A binder for this site must cover a run of loops where greasy leucines lie among charged side chains and backbone groups that need hydrogen-bond partners. The chemical problem is to shield the nonpolar surface from water without leaving the polar groups stranded. The target is a bacterial pentapeptide repeat-containing protein, possibly a single domain of it, and the binder is a 75-residue minibinder. All structures and changes in binding here come from computation, and no experiment has checked them.

Target sequence: MYGADLCGADLRGADLRDADLCGANLRGANLYGANLCGADLRDADLRDADLCGANLRGANLYGANLRGADLRGANLYGADLCGADLRGADLRDADLCGANLRGANLYGANL

Starting binder: SPPSTEEEQEKIAEVMLEFADRTHEAKEPMSVEELIELGKEIAEKEGVEISEELILKMIKVFGGGKPEVEAYLNR

Here is the predicted structure of the unmutated complex.
Amino acid sequence: MYGADLCGADLRGADLRDADLCGANLRGANLYGANLCGADLRDADLRDADLCGANLRGANLYGANLRGADLRGANLYGADLCGADLRGADLRDADLCGANLRGANLYGANL
Amino acid sequence: SPPSTEEEQEKIAEVMLEFADRTHEAKEPMSVEELIELGKEIAEKEGVEISEELILKMIKVFGGGKPEVEAYLNR
């Protein structure tokens, strides 16, 4: 699925555990409650995606673009967010304990 | 509540990032008191005044996971 075009896709509740989504275009995708545990999302475009309640435990989000993403209640425990763009992301009730945020951009993120 | 100026927003973002980095690198889980003090220390270093509310939000998002921390946040 590298470089997959999933812009605006309806993926609510989808089982995407360990999925290869490296470089995927997920802009505006609805991933509400999706299971992305362990997924490879390196360099994915997740701008304005709905990730509310998603399970991203241990996901690789290295360099991902999460600008404006809705991450309310998402589980990002242990995720790799190194270099990720989280500007304007909604992180209310998210769990980023253990996440690697080195080099990430949190300007305007909402807690 | 959100910061009142662009400069404050940048400093708050830097506080959040440093807080997350420090909790990620910790060898042992931190106590609530250690996490509160860490938030205050980083804010002072960055020269920004942050509320206890924001510190508790940072703990919830970046520093939670221990039962005593979760109990404190839910009181």

In the starting model, the binder's first helix runs along target L101, L106, Y107 and L111, while its D21 and E25 form salt bridges with target R102. The third helix brings binder V61 and F62 against target L96 and pairs binder K60 with target D93. Each mutant is made from, and compared with, the best design so far, called the baseline. Replacements are always in the binder.

## Mutant 1: A13->N and K66->P

A13, in the first helix, rests against target L106, while the loop residue K66 has no lasting contact with the target. The mutant scores below the baseline and is set aside.

N13 still touches L106 and adds hydrogen bonds to the target backbone at L106 and Y107, while P66 makes no steady contact. Binder L17 shifts from target L101 to A104. The new bonds may not repay the cost of stripping water from an amide, or proline may strain the loop; the two effects cannot be separated.

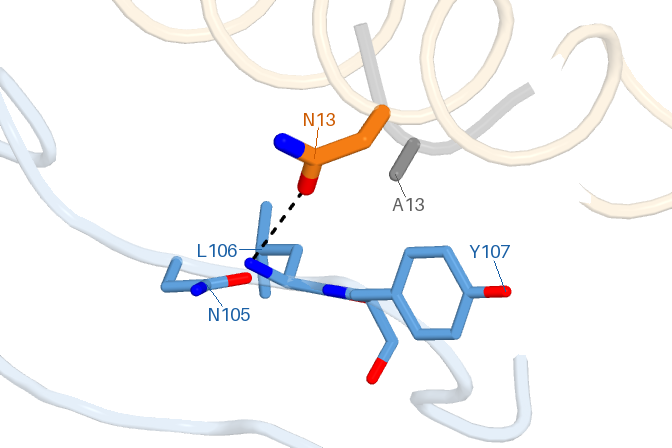
A13->N beside target N105, L106 and Y107, with the old side chain gray, the new one orange and the target's residues blue. These views use one predicted model apiece and draw its polar contacts as dashes; the text follows the consensus of the predictions, so the two can differ.

## Mutant 2: H24->R

H24, further along the first helix, hydrogen-bonds to the backbone of target G98 and A99 and lies against A99 and N100. With arginine here, the design is predicted to bind more tightly, and it becomes the baseline.

R24 keeps the bond to G98 and leans on G98 and N100. Binder L17 picks up target A104, though both it and binder A20 lose L101. Arginine's long reach and good hydrogen-bond donors plausibly suit exposed backbone, even with the like charge of target R102 nearby. Since histidine also bonded here, the contacts explain the gain only in part.

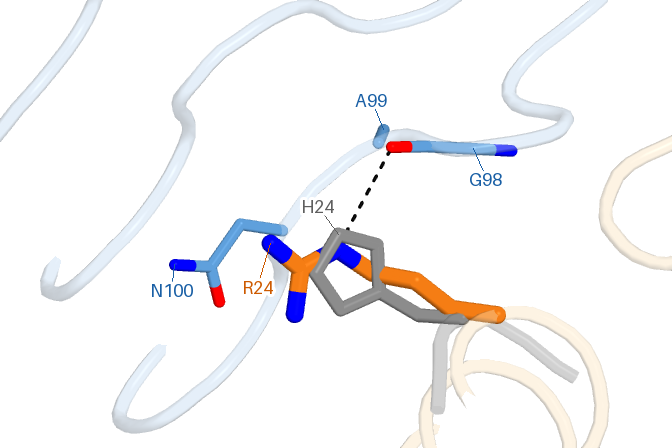
H24->R with target G98, A99 and N100.

## Mutant 3: A13->P and V61->A

A13 touches target L106. V61, in the third helix, sits against target L96 and L111 and makes backbone-to-backbone hydrogen bonds with L96 and C97. The result is a poorer predicted binder, so the baseline stands.

A61 retains the backbone bonds but reaches neither leucine with its side chain. P13 touches L106 and Y107, while binder Q9 and E10 lose Y107. Either replacement could be responsible: alanine leaves nonpolar surface uncovered, and proline tends to distort a helix.

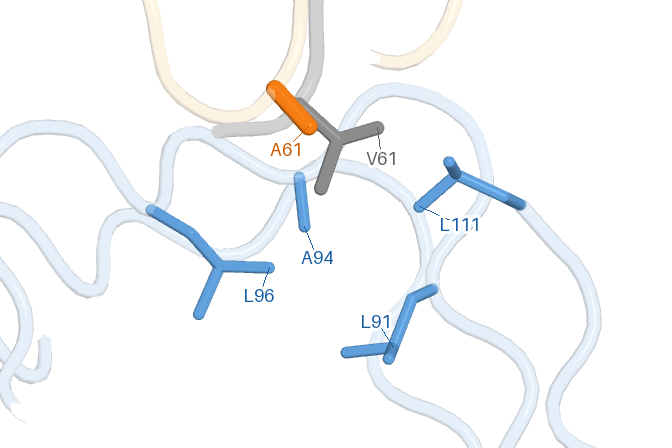
V61->A among target L91, A94, L96 and L111.

## Mutant 4: R24->Q

R24 bonds to the backbone of target G98 and rests on G98 and N100. Glutamine in its place is predicted to be harmful, and arginine stays.

Q24 only grazes the target from G98 to L101, and the hydrogen bond is gone. Removing the positive charge near target R102 apparently does not make up for this. Polarity alone seems insufficient; the side chain must also be placed where it can engage the loop.

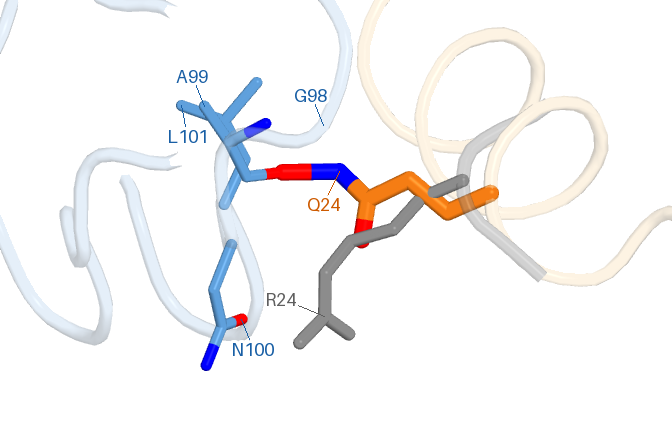
R24->Q near target G98, A99, N100 and L101.

## Mutant 5: Q9->L

Q9, early in the first helix, lies against target Y107 and hydrogen-bonds to it. The replacement is predicted to be harmless but no help, and is not kept.

L9 preserves the contact with the tyrosine and gives up the bond. That bond may be worth little, since water can offer the same, or leucine's nonpolar contact may make up the difference.

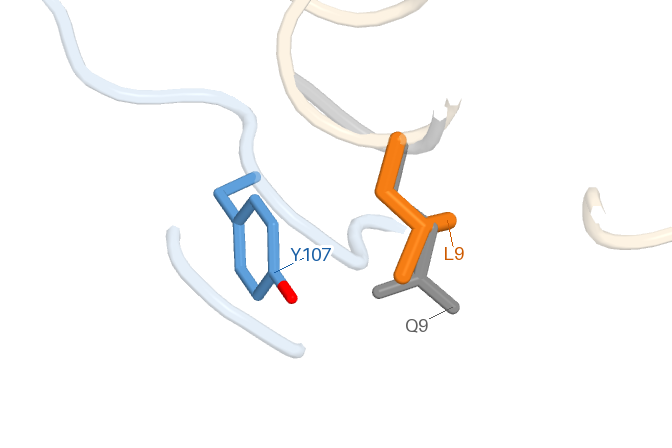
Q9->L next to target Y107.

## Mutant 6: S4->M and G63->V

S4 sits in a loop with no stable target contact, and G63, in the third helix, just brushes target C97. Together the replacements give a better predicted binder, and both enter the baseline.

M4 has no steady contact either, and V63 still only brushes C97, so their own contacts do not explain the gain. Elsewhere, binder L17 recovers target L101. Replacing a flexible glycine might steady the third helix, but the credit belongs to the pair.

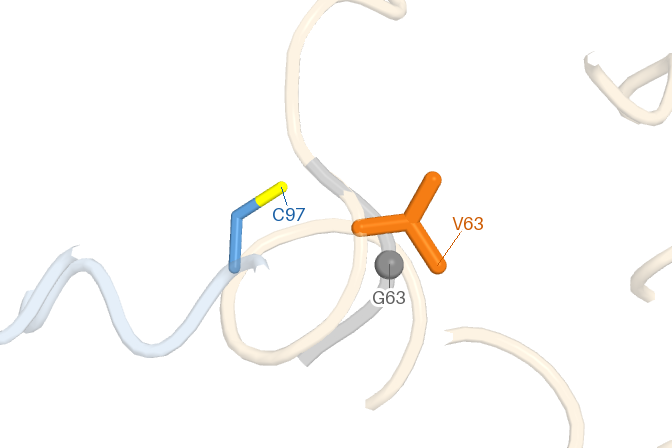
G63->V beside target C97.

## Mutant 7: K57->G and F62->A

Both residues belong to the third helix, where K57 lies against target L111 and F62 against target L96 and L101. This mutant scores far below the baseline and is dropped.

The binder can no longer be placed on the target with confidence, so there are no new contacts to interpret. Removing two large side chains probably strips away much of the nonpolar contact, and glycine may also loosen the helix.

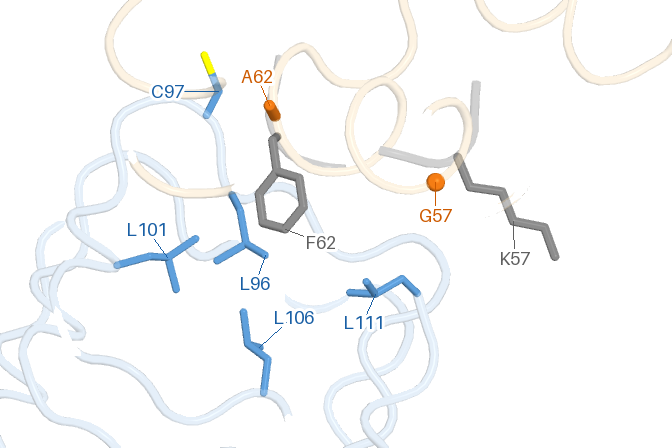
F62->A and K57->G with target L96, C97, L101, L106 and L111.

## Mutant 8: F62->L

Here only F62 changes, the ring that spans target L96 and L101. Predicted binding is much weaker, and phenylalanine is retained.

L62 touches L96 but misses L101. Binder R24 also stops resting on target G98, and binder K60 no longer lies against target D93. Leucine is hydrophobic too, so the likely difference is size and shape: a broad ring can bridge two leucines where a shorter, branched chain cannot.

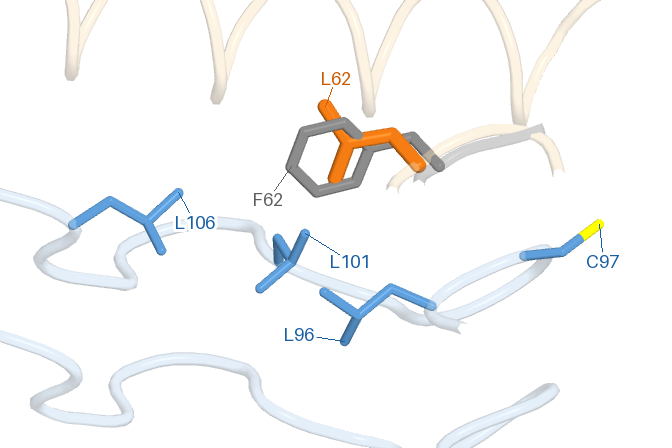
F62->L among target L96, C97, L101 and L106.

## Mutant 9: D21->E and V61->I

D21 forms a salt bridge with target R102, and V61 sits against target L96 and L111 while bonding to the backbone of L96 and C97. Each replacement adds a carbon. The mutant is predicted to bind more weakly, and neither is adopted.

E21 keeps the salt bridge and I61 keeps valine's contacts, but binder K60 no longer rests on target D93. A bulkier residue next to K60 may nudge the helix, although this pair alone cannot locate the fault.

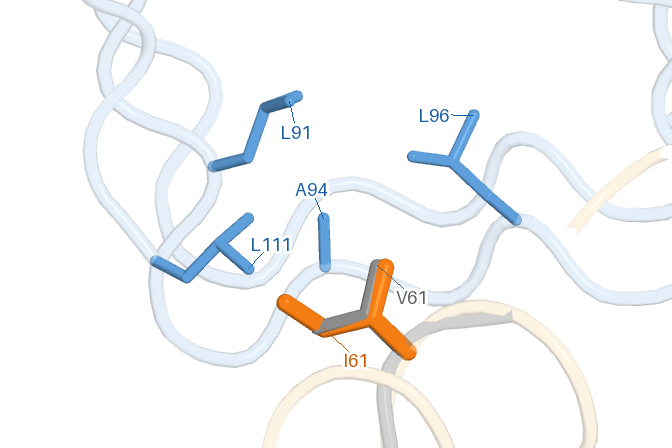
V61->I with target L91, A94, L96 and L111.

## Mutant 10: Q9->E and D21->E

In the current baseline, Q9 touches target Y107 without a hydrogen bond, and D21 pairs with target R102. The mutant scores about level with the baseline, which remains in place.

E9 adds a hydrogen bond to Y107, E21 holds the salt bridge, and binder L17 loses target L101. As with Q9->L, bonding to the tyrosine seems to matter little. D21->E appears tolerable, which casts suspicion on V61->I in the previous mutant, unless E9 is masking a cost here.

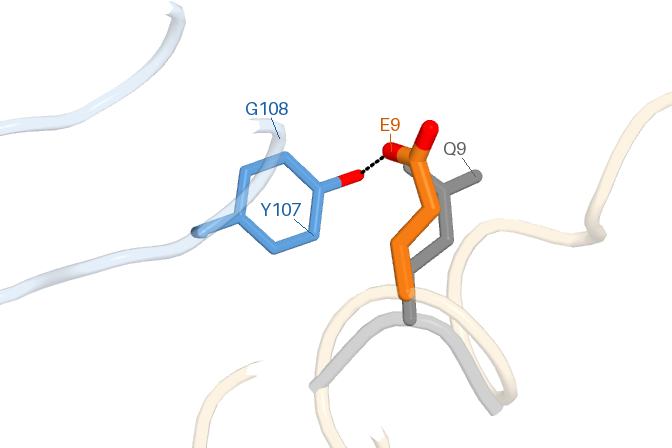
Q9->E beside target Y107 and G108.

## Mutant 11: Q9->E and V61->K

Q9 rests on target Y107, and V61 covers target L96 and L111 alongside its backbone bonds. This combination is a far poorer predicted binder and is discarded.

K61 keeps those contacts and adds hydrogen bonds to the backbone of target L91 and A94. However, E9 has no steady contact, and the binder loses the packing of M16 on target L106, K57 on L111 and K60 on D93. Because Q9->E was tolerated in the previous mutant, lysine is the likelier cause. Fitting a long, charged chain among leucines may disturb more than its new bonds repay.

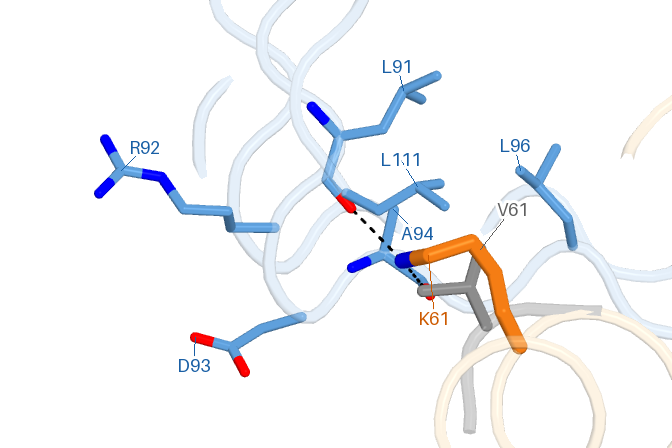
V61->K among target L91, R92, D93, A94, L96 and L111.

## Mutant 12: V63->I

V63 makes only glancing contact with target C97. Lengthening it to isoleucine is predicted to be very harmful, so valine stays.

I63 touches C97 just as lightly, and the contacts offer no explanation for so large a drop. The extra carbon might crowd the binder's own structure near F62.

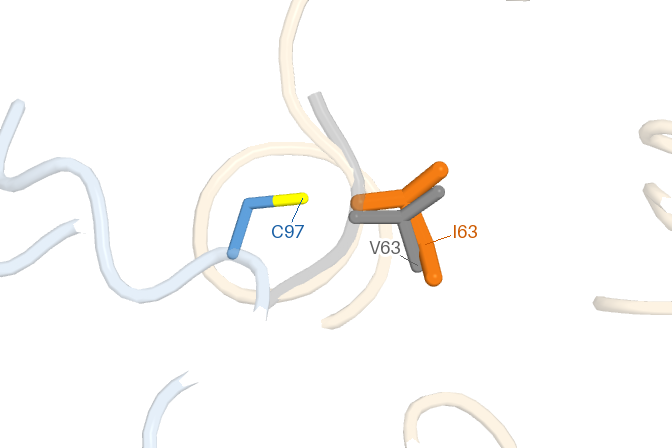
V63->I next to target C97.

## Mutant 13: V63->L

The same valine, at the fringe of target C97, now becomes leucine, which branches farther from the backbone. The mutant scores well below the baseline, a large loss, and is not kept.

L63 again only skims C97, and binder K60 loses its packing against target D93. Leucine generally favors helices more than valine does, so helix preference is an unlikely explanation. With both larger residues faring badly, a size limit is a reasonable inference, though the target contacts do not reveal one.

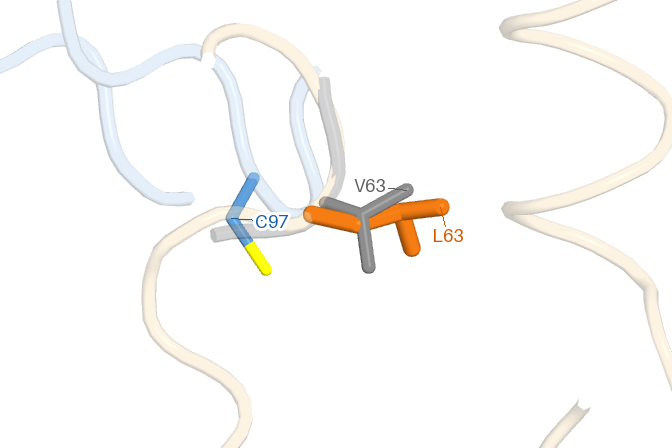
V63->L beside target C97.

## Mutant 14: F62->M

F62 lies across target L96 and L101. With methionine there, the design is predicted to bind much more weakly, and the baseline is unchanged.

M62 makes only faint contact with target L96, C97 and G98, and binder K60 again stops resting on target D93. Methionine has length but lacks a rigid, flat face. Together with the leucine result, this suggests that the site rewards the ring's shape as well as its hydrophobicity.

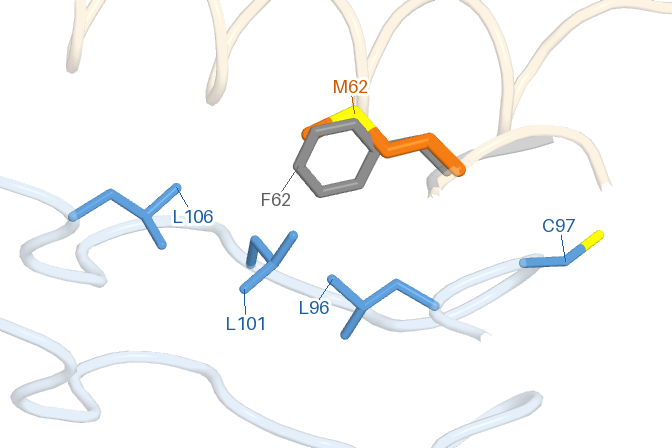
F62->M with target L96, C97, L101 and L106.

## Mutant 15: E10->D

E10, in the first helix, lies against target Y107. Shortening it to aspartate yields a poorer predicted binder, so glutamate remains.

D10 carries the same charge and still touches Y107, leaving no clear cause in the contacts. Aspartate is less favorable in helices and offers less carbon surface to a ring, and either could contribute.

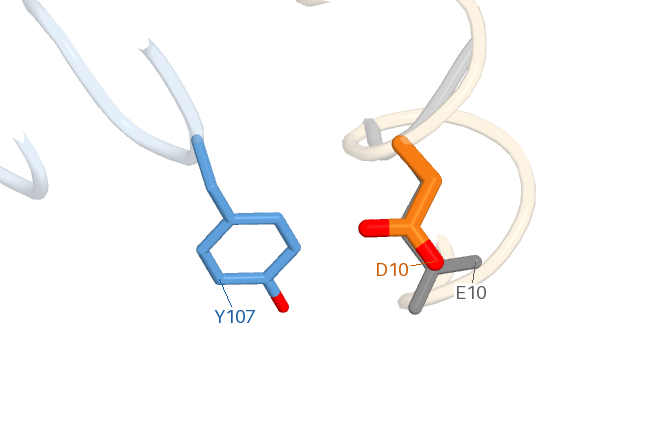
E10->D next to target Y107.

## Mutant 16: L17->I and R24->F

L17 touches target L101, A104 and L106, while R24 rests on target G98 and N100 and bonds to the G98 backbone. The pair is predicted to be strongly harmful and is rejected.

I17 keeps A104 and L106 but loses L101. F24 lies on G98, A99 and N100 without the hydrogen bond. Binder A13 gains target Y107 and binder A20 gains L101, while K60 loses its packing on D93. Covering polar backbone with a ring that cannot donate a hydrogen bond may be costly, as may isoleucine's different branching, and their shares are unknown.

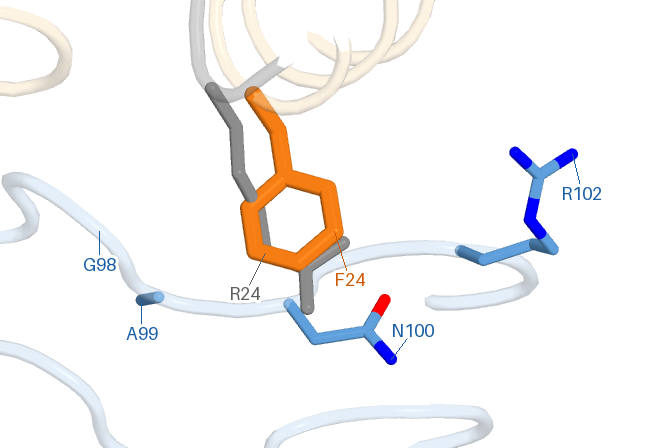
R24->F near target G98, A99, N100 and R102.

## The resulting design

The best design is mutant 6, carrying H24->R, S4->M and G63->V. It scores far above the starting binder, and its interface is modelled with confidence.

Final binder: SPPMTEEEQEKIAEVMLEFADRTREAKEPMSVEELIELGKEIAEKEGVEISEELILKMIKVFVGGKPEVEAYLNR

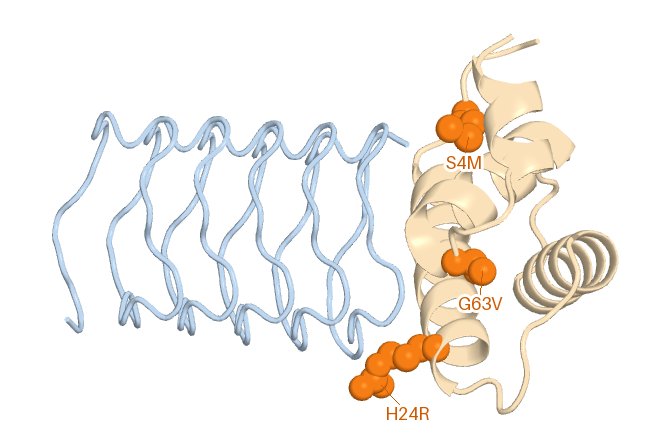
The whole final complex, with the target pale blue, the binder pale orange and the side chains that differ from the start as orange spheres.

## What this target wants

The predictions favor a closely fitted nonpolar core. Binder F62 supplies an aromatic ring across target L96 and L101, and neither leucine nor methionine substitutes for it. Binder V61 covers target L96 and L111 and pairs with the target backbone; mutants with a smaller, larger or charged residue there all score lower, though each carries a second replacement. Binder A13, M16 and L17 complete the cover over target L101, A104, L106 and L111, helped by K57 at L111.

Around that core, the favored design has arginine at 24 to engage the backbone of target G98, acids at 21 and 25 facing target R102, and lysine at 60 facing target D93. Beside target Y107, position 9 appears permissive, while position 10 prefers glutamate to aspartate. Valine at 63, which arrived together with M4, is favored over larger residues despite hardly meeting the target.

The predictions argue against shrinking the core side chains, enlarging position 63, giving up the backbone hydrogen bond at 24, and adding polar groups among the leucines merely to gain hydrogen bonds.